# Reshaping a nanobody against a Brevibacillus ATP-cone protein

The target, an ATP-cone domain-containing protein from Brevibacillus: MSQETNRSLSDKFSAICRRAAEGDPVARAVKTITEALLEGRISEEQLRQISEVSKQEGVGAAYSLFIDFYKQSQPEEAS

The starting nanobody: QVQLVESGGGLVQPRGSLRLSCAASGFTISNAVMSWYRQAPGKEREMVSTIIPFLNVINYSDSVKGRFTISRDNAKNTVYLHMNSLKPEDTAVYYCNAKLRGREPWGQGTQVTVSS

The two are predicted to dock like this:
């Protein structure tokens, strides 16, 4: 059994969660966008587009694009 | 098929440096939470560093902060761990890990040995 139990995302996110709780708006955006990706509310292609906008226009523009995608999304497709 | 392959481990003297590489295939690293973990003999595997796909936000364990640097090269689809000021306590197998939607692949690991 080489595959062990999945670790909580809290190990990976600990610093960003702390910064978000302290009121850092960039940390909040990063946490929210990443969680949406892992929950399936945005796709990998949508993340790629959000990331590209962030590189070219900054986090605010990227977050606006994320919100547009999120509003159009459905919770993980299920019957 | 999603795969991670680590390389760059070896034997190094204290206060030396190494660069580990993690080449990814089957997915784009900018879409994943990429991490380095390590496991020393007799110890539990521990997180060393993580880079989050949006904005390259980085987290380090306290034991490596200031000495190790995680980075990625999207063109080569590769994540690096730059290790400086190495100590015998850094001796471990270093694993690359990715968290994707519904998947969490691991590499097979690369041995780092810091001899006194």
């Amino acid at each position: 059994m080489s595959q062990e139990t999945n670790r909580s995302l809290s190990d990976k996110f600990s610093a960003i969660c702390r910064r978000a709780a302290e009121g850092d708006p960039v940390a909040r955006a990063v946490k929210t966008i990443t969680e949406a990706l892992l929950e399936g509310r945005i796709s990998e292609e949508q993340l790629r587009q959000i990331s590209e906008v962030s590189k070219q226009e900054g986090v605010g523009a990227a977050y606006s694009l994320f919100i547009d995608f999120y509003k159009q999304s459905q919770p993980e497709e299920a019957s | 098929q999603v795969q991670l392959v680590e390389s760059g481990g070896g034997l190094v003297q204290p206060r030396g440096s190494l660069r580990l590489s993690c080449a990814a295939s089957g997915f784009t690293i900018s879409n994943a939470v990429m991490s380095w973990y390590r496991q020393a003999p007799g110890k539990e595997r521990e997180m060393v560093s993580t880079i989050i796909p949006f904005l390259n936000v980085i987290n380090y364990s306290d034991s490596v902060k200031g000495r190790f640097t995680i980075s990625r090269d999207n063109a080569k689809n590769t994540v690096y761990l730059h290790m400086n000021s190495l100590k015998p306590e850094d001796t471990a197998v270093y694993y690359c890990n990715a968290k994707l939607r519904g998947r969490e692949p691991w590499g097979q690991g690369t041995q780092v040995t810091v001899s006194s």

Numbering is sequential along each chain, with no antibody scheme. All structures and outcomes here are computed, and none has been confirmed by experiment.

The site is mostly helical. At the start, binder Ser35, Tyr37, Asn97 and Glu104 surround target Lys12 with polar contacts, while the binder's CDR2 loop lies on a largely hydrophobic surface including target Phe13, Val30, Ile33 and Ile50. Each mutant is built on the running best, initially the starting nanobody, and compared with it.

## Asn31Tyr + Arg101Asp

Would the binder bind better or worse after Asn31Tyr + Arg101Asp? Worse, the prediction says. Asn31 in CDR1 rests on target Glu44, and Arg101 in CDR3 touches target Gly40 and forms a salt bridge with Glu76. Reversing that charge could repel the glutamate, but the mutant has no reliable pose to check. It is dropped.

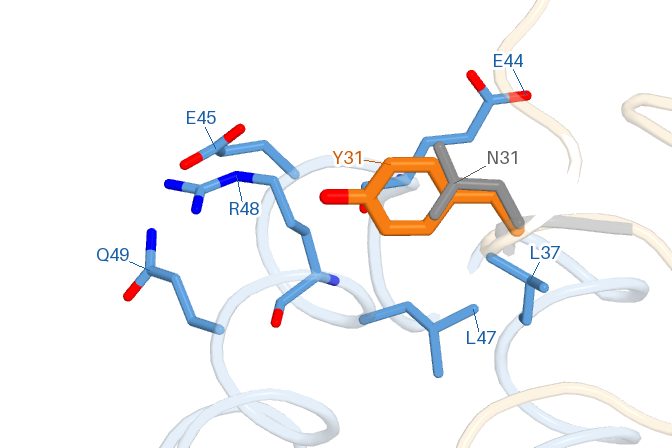
Asn31Tyr, laid onto the earlier pose near target Glu44 and Leu47, with the old side chain gray, the new one orange and target residues blue. The close-ups each come from a single predicted structure, whose polar contacts are dashed; some don't hold up in repeat predictions, and the text doesn't count them.

## Asn31Ser + Phe54Leu

What does Asn31Ser + Phe54Leu do to target engagement? It probably weakens it. Phe54 in CDR2 lies against target Val30, Ile33, Ile50, Ser51 and Ser54. Both replacements are smaller and may leave gaps, though the pose is too uncertain to tell. Neither is kept.

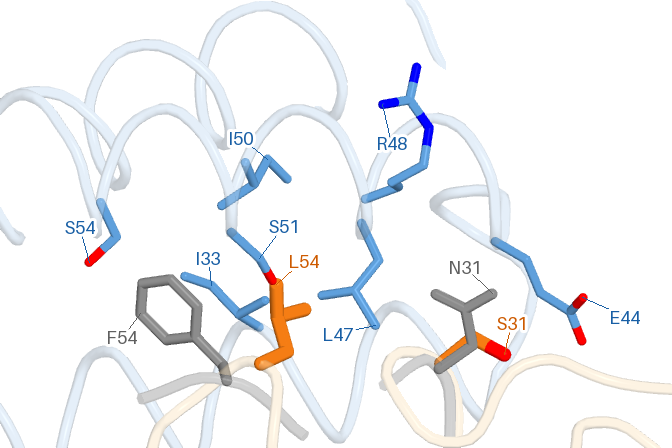
Asn31Ser + Phe54Leu, laid onto the earlier pose near target Ile33, Glu44 and Ile50.

## Phe54Leu + Asn59Trp

How does Phe54Leu + Asn59Trp alter the way the binder recognises the target? Predicted recognition worsens. Besides losing the ring at 54, CDR2 gains a bulky indole where Asn59 touches target Ala15. Either could spoil the fit, and no dependable pose emerges. The starting design stays.

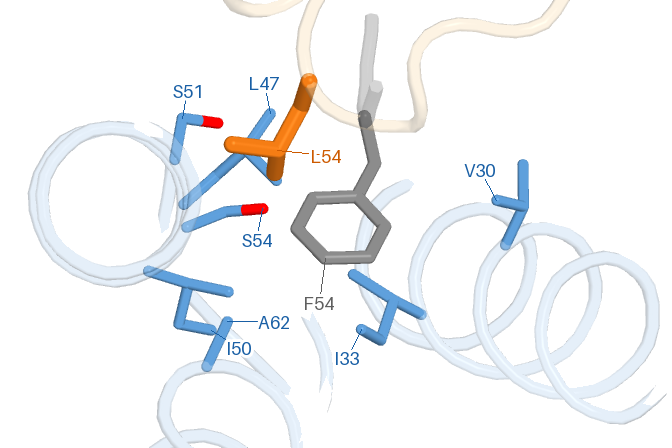
Phe54Leu, laid onto the earlier pose near target Val30, Ile33 and Ile50.

## Asn59Tyr + Glu104Arg

Would Asn59Tyr + Glu104Arg be a step backward? Yes, modelled binding worsens. Glu104 in CDR3 forms a salt bridge with target Lys12, so arginine would bring like charges together, while tyrosine might crowd target Ala15. With no trustworthy pose, both explanations are guesses. The pair is discarded.

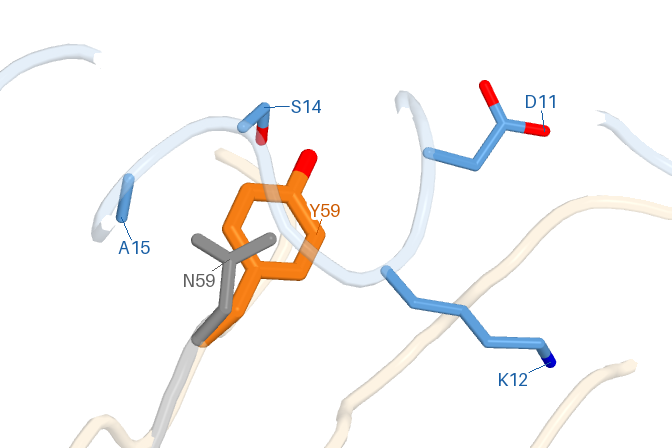
Asn59Tyr, laid onto the earlier pose near target Lys12 and Ala15.

## Asn31Arg

What's the verdict on Asn31Arg? Unfavourable, with weaker predicted binding. A positive charge beside target Glu44 looks sensible, yet the mutant settles into no convincing pose, and the contacts offer no explanation. Asn31 stays.

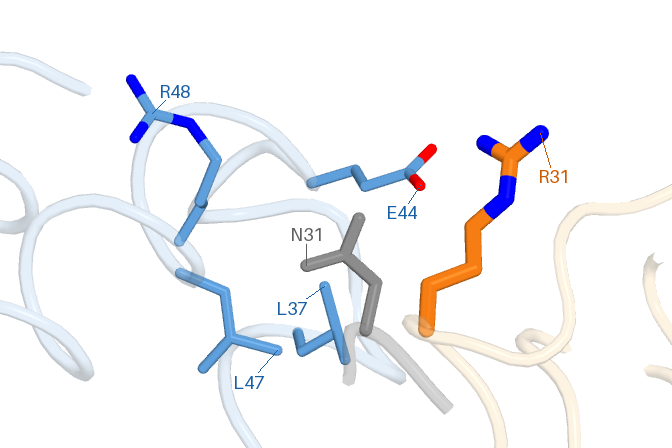
Asn31Arg near target Leu37, Glu44 and Leu47.

## Ala32Gly

Is the Ala32Gly mutant going to bind the target worse? No, it is predicted to bind far better. Ala32 in CDR1 has no steady contact, and glycine only grazes target Leu37, so the effect seems indirect. Losing the methyl group may give the loop room or flexibility to reseat.

Binder Val33 leaves target Lys12 and gains Leu38. In the framework, Tyr37 adds a hydrogen bond to target Asp11, and Met47 meets target Lys12. Binder Asn31 and Ile52 give up target Glu44 and Val30, respectively. This becomes the running best.

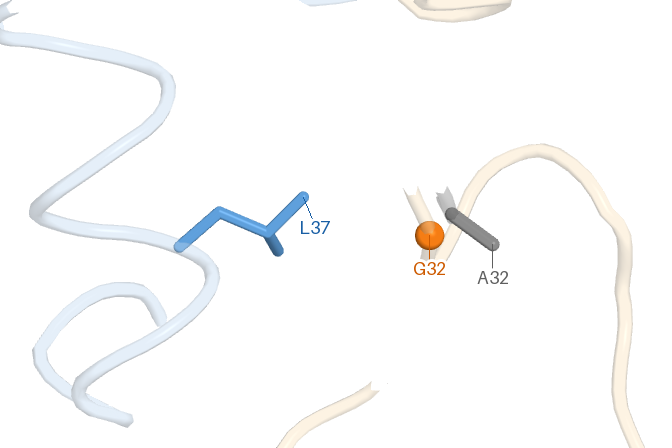
Ala32Gly beside target Leu37.

## Asn31Ser + Val33Met

Would binding be better or worse after Asn31Ser + Val33Met? Far worse, by the prediction. Asn31 now only brushes target Leu37 and Leu47, whereas Val33 sits against target Phe13 and Leu38. Methionine may be too long for that space, but no reliable pose shows it. Both are dropped.

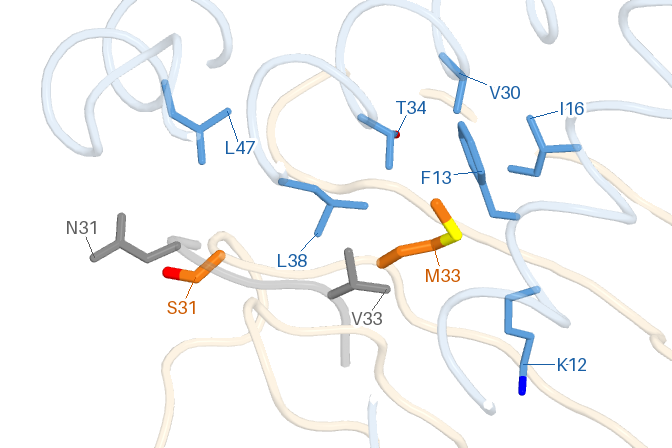
Asn31Ser + Val33Met near target Phe13, Leu38 and Leu47.

## Asn56Phe + Lys99Leu

What follows for target engagement from Asn56Phe + Lys99Leu? Probably much stronger engagement. In CDR2, Asn56 hardly reaches target Lys55, while phenylalanine lies against both Ser54 and Lys55. In CDR3, Lys99 touches target Thr5 and Leu38, and leucine adds Ser8, Leu9 and Lys12. Leucine plausibly suits these greasy neighbours and removes a positive charge near target Lys12, though the credit cannot be divided.

Binder Phe54 also gains a backbone hydrogen bond to target Ser51, while binder Ser35 loses its bond to target Lys12. Both substitutions join the running best.

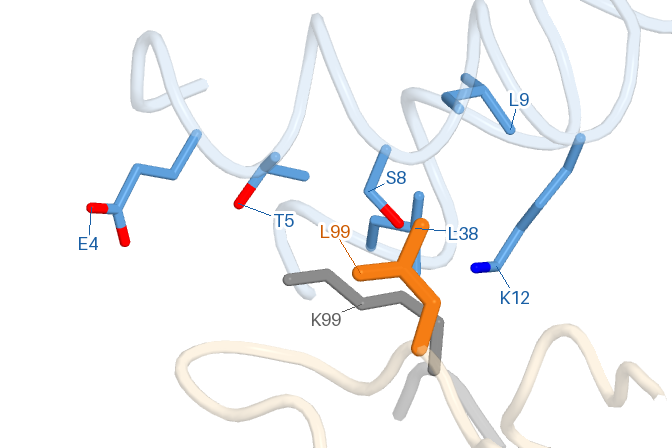
Lys99Leu among target Thr5, Leu9, Lys12 and Leu38.

## Phe56Gln + Arg101Tyr

How does Phe56Gln + Arg101Tyr alter recognition? In the prediction it worsens sharply, leaving no dependable pose. Glutamine removes the ring lying on target Ser54 and Lys55. Tyrosine removes a flexible, positive side chain from target Leu38, Glu39 and Gly40. Either loss could matter, and neither substitution is kept.

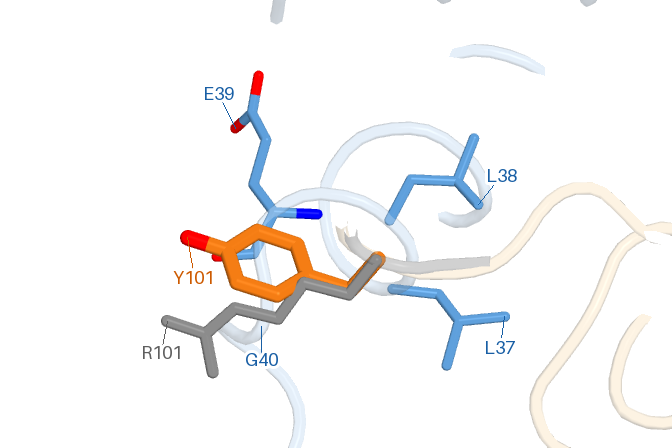
Arg101Tyr, laid onto the earlier pose near target Leu38, Glu39 and Gly40.

## Gly32Gln + Leu100Tyr

Would Gly32Gln + Leu100Tyr set this binder back? Yes, predicted binding falls steeply, and the pose becomes uncertain. Gly32 only skims target Leu37, as Leu100 in CDR3 does target Leu38. Since even alanine fares worse than glycine at 32, glutamine is a likely culprit, though tyrosine may contribute. The running best stands.

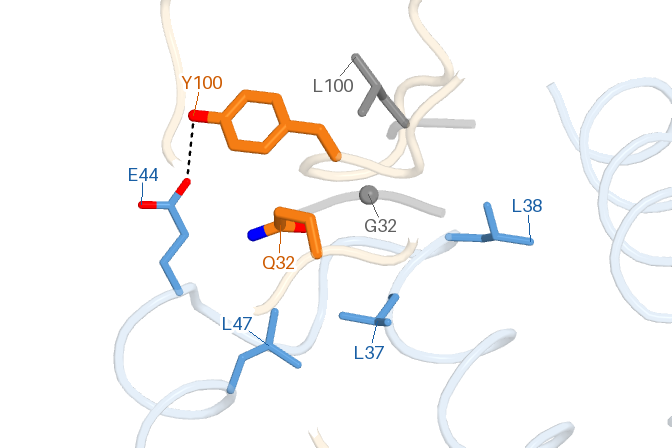
Gly32Gln + Leu100Tyr near target Leu37 and Leu38.

## Gly32Met + Asn97Asp

What's the verdict on Gly32Met + Asn97Asp? Very unfavourable for computed binding, with no credible pose. Asn97 in CDR3 hydrogen-bonds to target Lys12, and aspartate could in principle form a salt bridge. Any such benefit may be masked by methionine, which again puts bulk at 32, near target Leu37. Both are discarded.

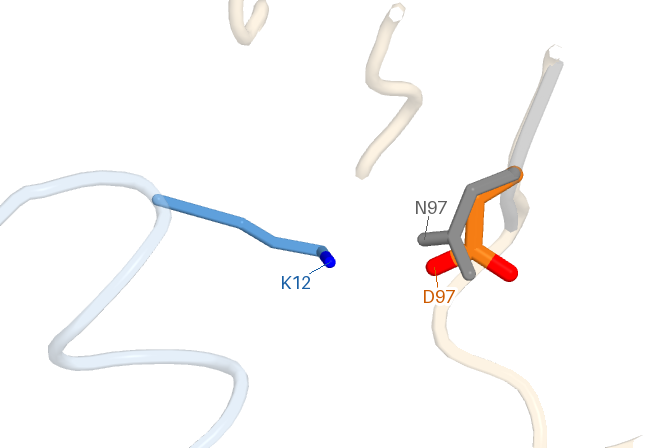
Asn97Asp, laid onto the earlier pose beside target Lys12.

## Asn59Asp + Leu99Val

Is the Asn59Asp + Leu99Val mutant going to bind worse? Yes, it is expected to bind far worse, in a shifted pose. Asn59 hydrogen-bonds to the backbone of target Lys12 and touches Phe13, whereas aspartate pairs with target Arg19. The shorter Val99 keeps target Leu38 but trades Thr5, Ser8, Leu9 and Lys12 for Thr34 and Leu37. Binder Tyr37 loses its bonds to target Asp11 and Lys12, a cost the new salt bridge apparently cannot repay. The mutant is dropped.

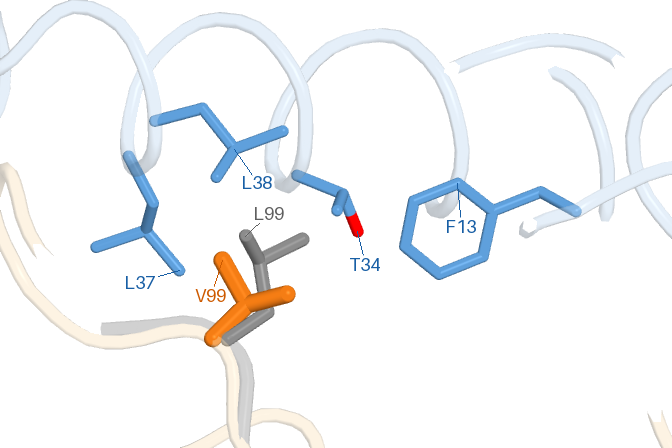
Leu99Val near target Thr34, Leu37 and Leu38, with the old binder laid onto the new pose.

## Thr50Leu

Would the binder do better or worse after Thr50Leu? Its predicted binding is far worse. Thr50 in CDR2 nestles against target Lys12 and Phe13, but leucine touches Ile16 instead. Binder Tyr37 loses its bonds to target Asp11 and Lys12, and binder Ile52 leaves target Thr34. The larger side chain seems to pry this region apart, so Thr50 stays.

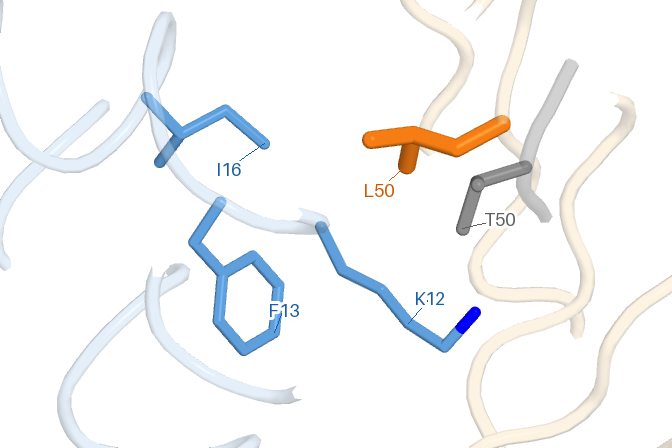
Thr50Leu near target Lys12, Phe13 and Ile16.

## Phe54Leu

What does Phe54Leu alone mean for target engagement? Probably much weaker engagement. Phe54 now occupies a hydrophobic pocket of target Ile33, Leu37, Ile42, Leu47 and Ile50. Leucine keeps Leu47, Ile50 and the backbone bond to Ser51, but loses Ile33, Leu37 and Ile42. The pocket appears to need the ring's reach, which may also help explain the earlier mutants carrying Phe54Leu. Phenylalanine stays.

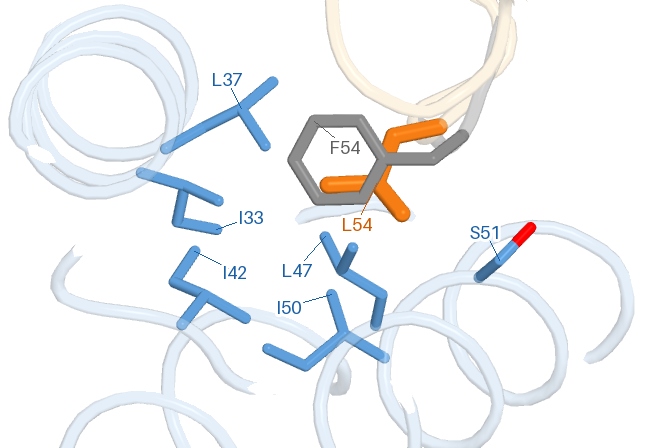
Phe54Leu among target Ile33, Leu37, Ile42, Leu47 and Ile50.

## Asn31Arg + Pro53Val

How does Asn31Arg + Pro53Val change recognition? Predicted recognition improves. Where Asn31 only brushes target Leu37 and Leu47, arginine lies along them, hydrogen-bonds to the backbone of Ile42 and Ser43, and forms a salt bridge with Glu44. Neither proline nor valine at 53 in CDR2 makes steady contact, and binder Phe56 loses target Ser54.

Asn31Arg alone fares worse in the starting design, so its fit here may depend on the intervening substitutions or on valine loosening CDR2. The pair is carried forward as the running best.

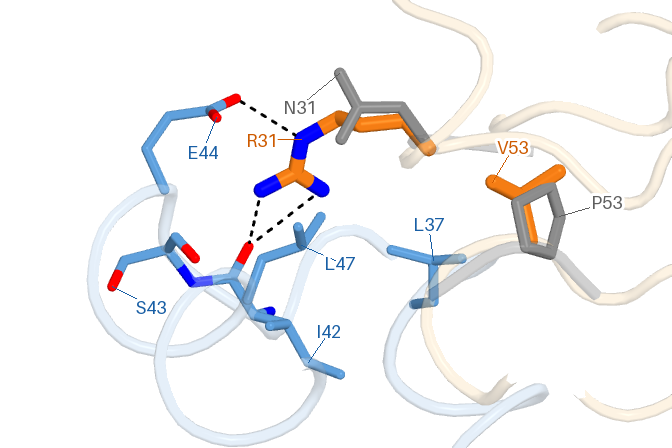
Asn31Arg + Pro53Val near target Ile42, Ser43 and Glu44.

## Ile52Trp + Arg101Tyr

Would Ile52Trp + Arg101Tyr be a step backward? Yes, a long one in predicted binding. Ile52 in CDR2 touches target Phe13 and Thr34, and tryptophan adds Ile16, Val30 and a hydrogen bond to Thr34. However, Tyr101 loses the arginine's contact with target Leu38, binder Phe54 loses target Ile42 and Ile50, and binder Thr50 leaves target Phe13. The indole may gain its contacts by displacing its neighbours. Neither substitution is kept.

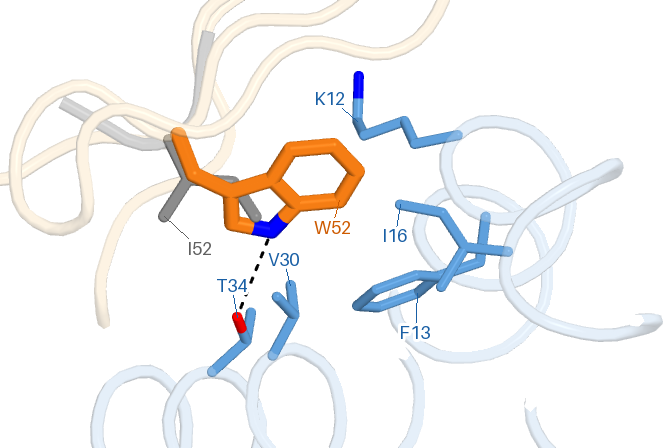
Ile52Trp near target Phe13, Ile16, Val30 and Thr34.

## Ser30Ala + Leu55Val

What's the verdict on Ser30Ala + Leu55Val? Strongly unfavourable, with much weaker modelled binding. At 30 in CDR1, serine and alanine alike only graze target Leu37 and Leu47. Leu55 in CDR2 rests on target Ile33 and makes a backbone hydrogen bond to Ser54, while valine hardly reaches either. Binder Phe56 also leaves target Lys55. The shortening at 55 looks the likelier cause, and the pair is dropped.

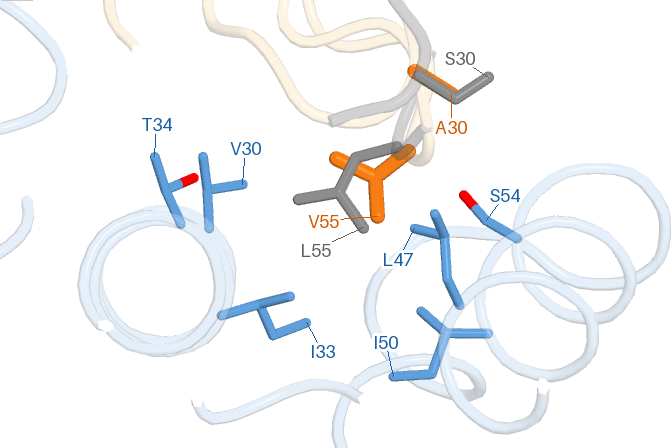
Ser30Ala + Leu55Val near target Ile33, Leu47 and Ser54.

## Arg31Ser + Val33Phe

Is the Arg31Ser + Val33Phe mutant going to bind worse? Yes, far worse in the prediction. Serine forfeits the arginine's bonds to target Ile42, Ser43 and Glu44. Val33 by now touches the target only lightly, and phenylalanine presses on target Lys12 and Thr34. Meanwhile, binder Met47 loses target Lys12, and binder Thr50 and Ile52 lose target Phe13. Lost bonds and crowding could both contribute. The running best stands.

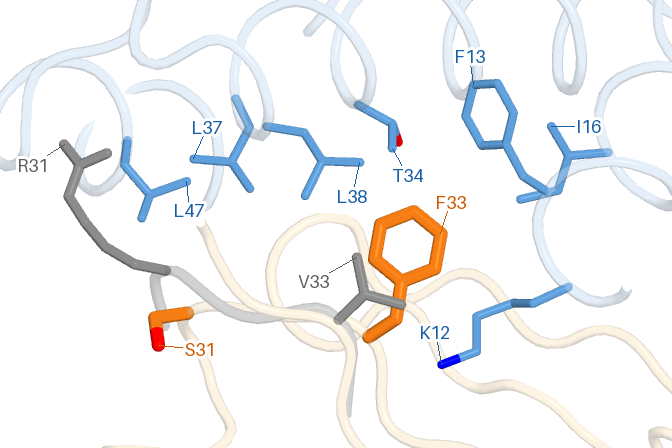
Arg31Ser + Val33Phe near target Lys12, Phe13, Thr34 and Leu47.

## Ser30Tyr + Leu55Met

Would binding be better or worse after Ser30Tyr + Leu55Met? Worse, according to the prediction. Tyrosine turns a glancing contact with target Leu47 into a firm one and hydrogen-bonds to Ser51. Methionine keeps target Ile33 and adds Val30 and Val59, but lacks the backbone bond to Ser54. Binder Phe54 loses target Ile42, and binder Phe56 loses target Lys55, so the gains may come at the expense of CDR2's seating. Neither is kept.

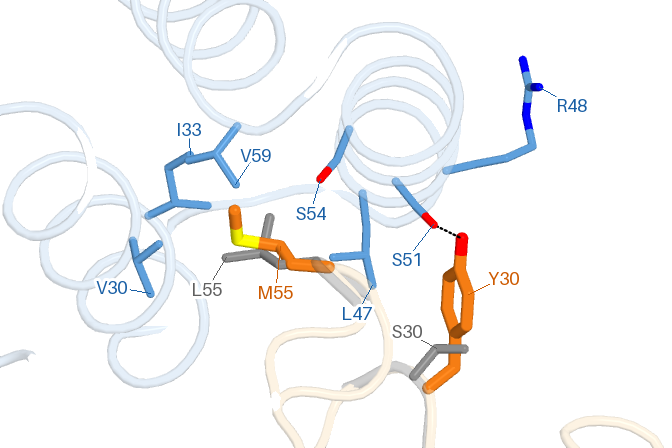
Ser30Tyr + Leu55Met near target Val30, Ile33, Leu47 and Ser51.

## The resulting design and the target's preferences

The best design overall carries Asn31Arg + Ala32Gly + Pro53Val + Asn56Phe + Lys99Leu. It has a confidently modelled interface and is predicted to bind far better than the start.

Its sequence: QVQLVESGGGLVQPRGSLRLSCAASGFTISRGVMSWYRQAPGKEREMVSTIIVFLFVINYSDSVKGRFTISRDNAKNTVYLHMNSLKPEDTAVYYCNALLRGREPWGQGTQVTVSS

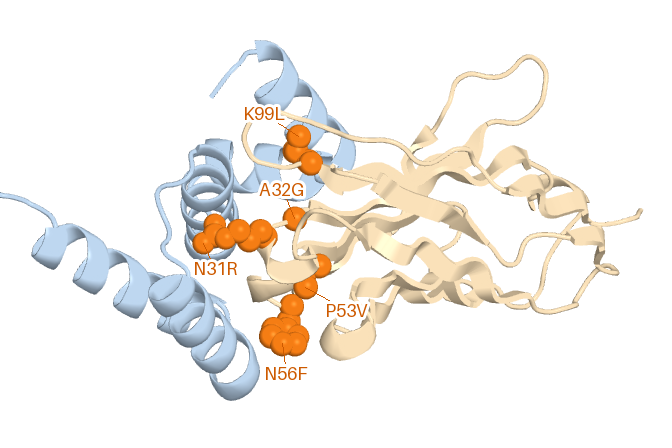
The final complex, target pale blue and binder pale orange, with side chains that differ from the start as orange spheres.

What does this target want from a binder? The predictions favor polar partners for target Lys12: binder Tyr37, Asn97 and an acidic Glu104, with Asn59 bonding to its backbone and a compact Thr50 alongside. They favor an aromatic ring at binder position 54, filling the pocket between target Ile33, Leu37, Ile42, Leu47 and Ile50, and glycine at binder position 32. Single substitutions support the choices at 32, 50 and 54.

Paired substitutions suggest that the binder needs leucine at 99 against target Leu9 and Leu38, leucine at 55 on target Ile33, and phenylalanine at 56 on target Lys55. Binder Arg101 suits the edge at target Glu39, and binder Arg31 suits target Glu44, though it is favored only in the later design, alongside Val53.

The predictions argue against added bulk at binder positions 32 and 50, and probably 33 and 52, and against shrinking 54, and probably 55 and 99. New contacts tend not to pay when they disturb the bonds around target Lys12 or unseat binder Phe54.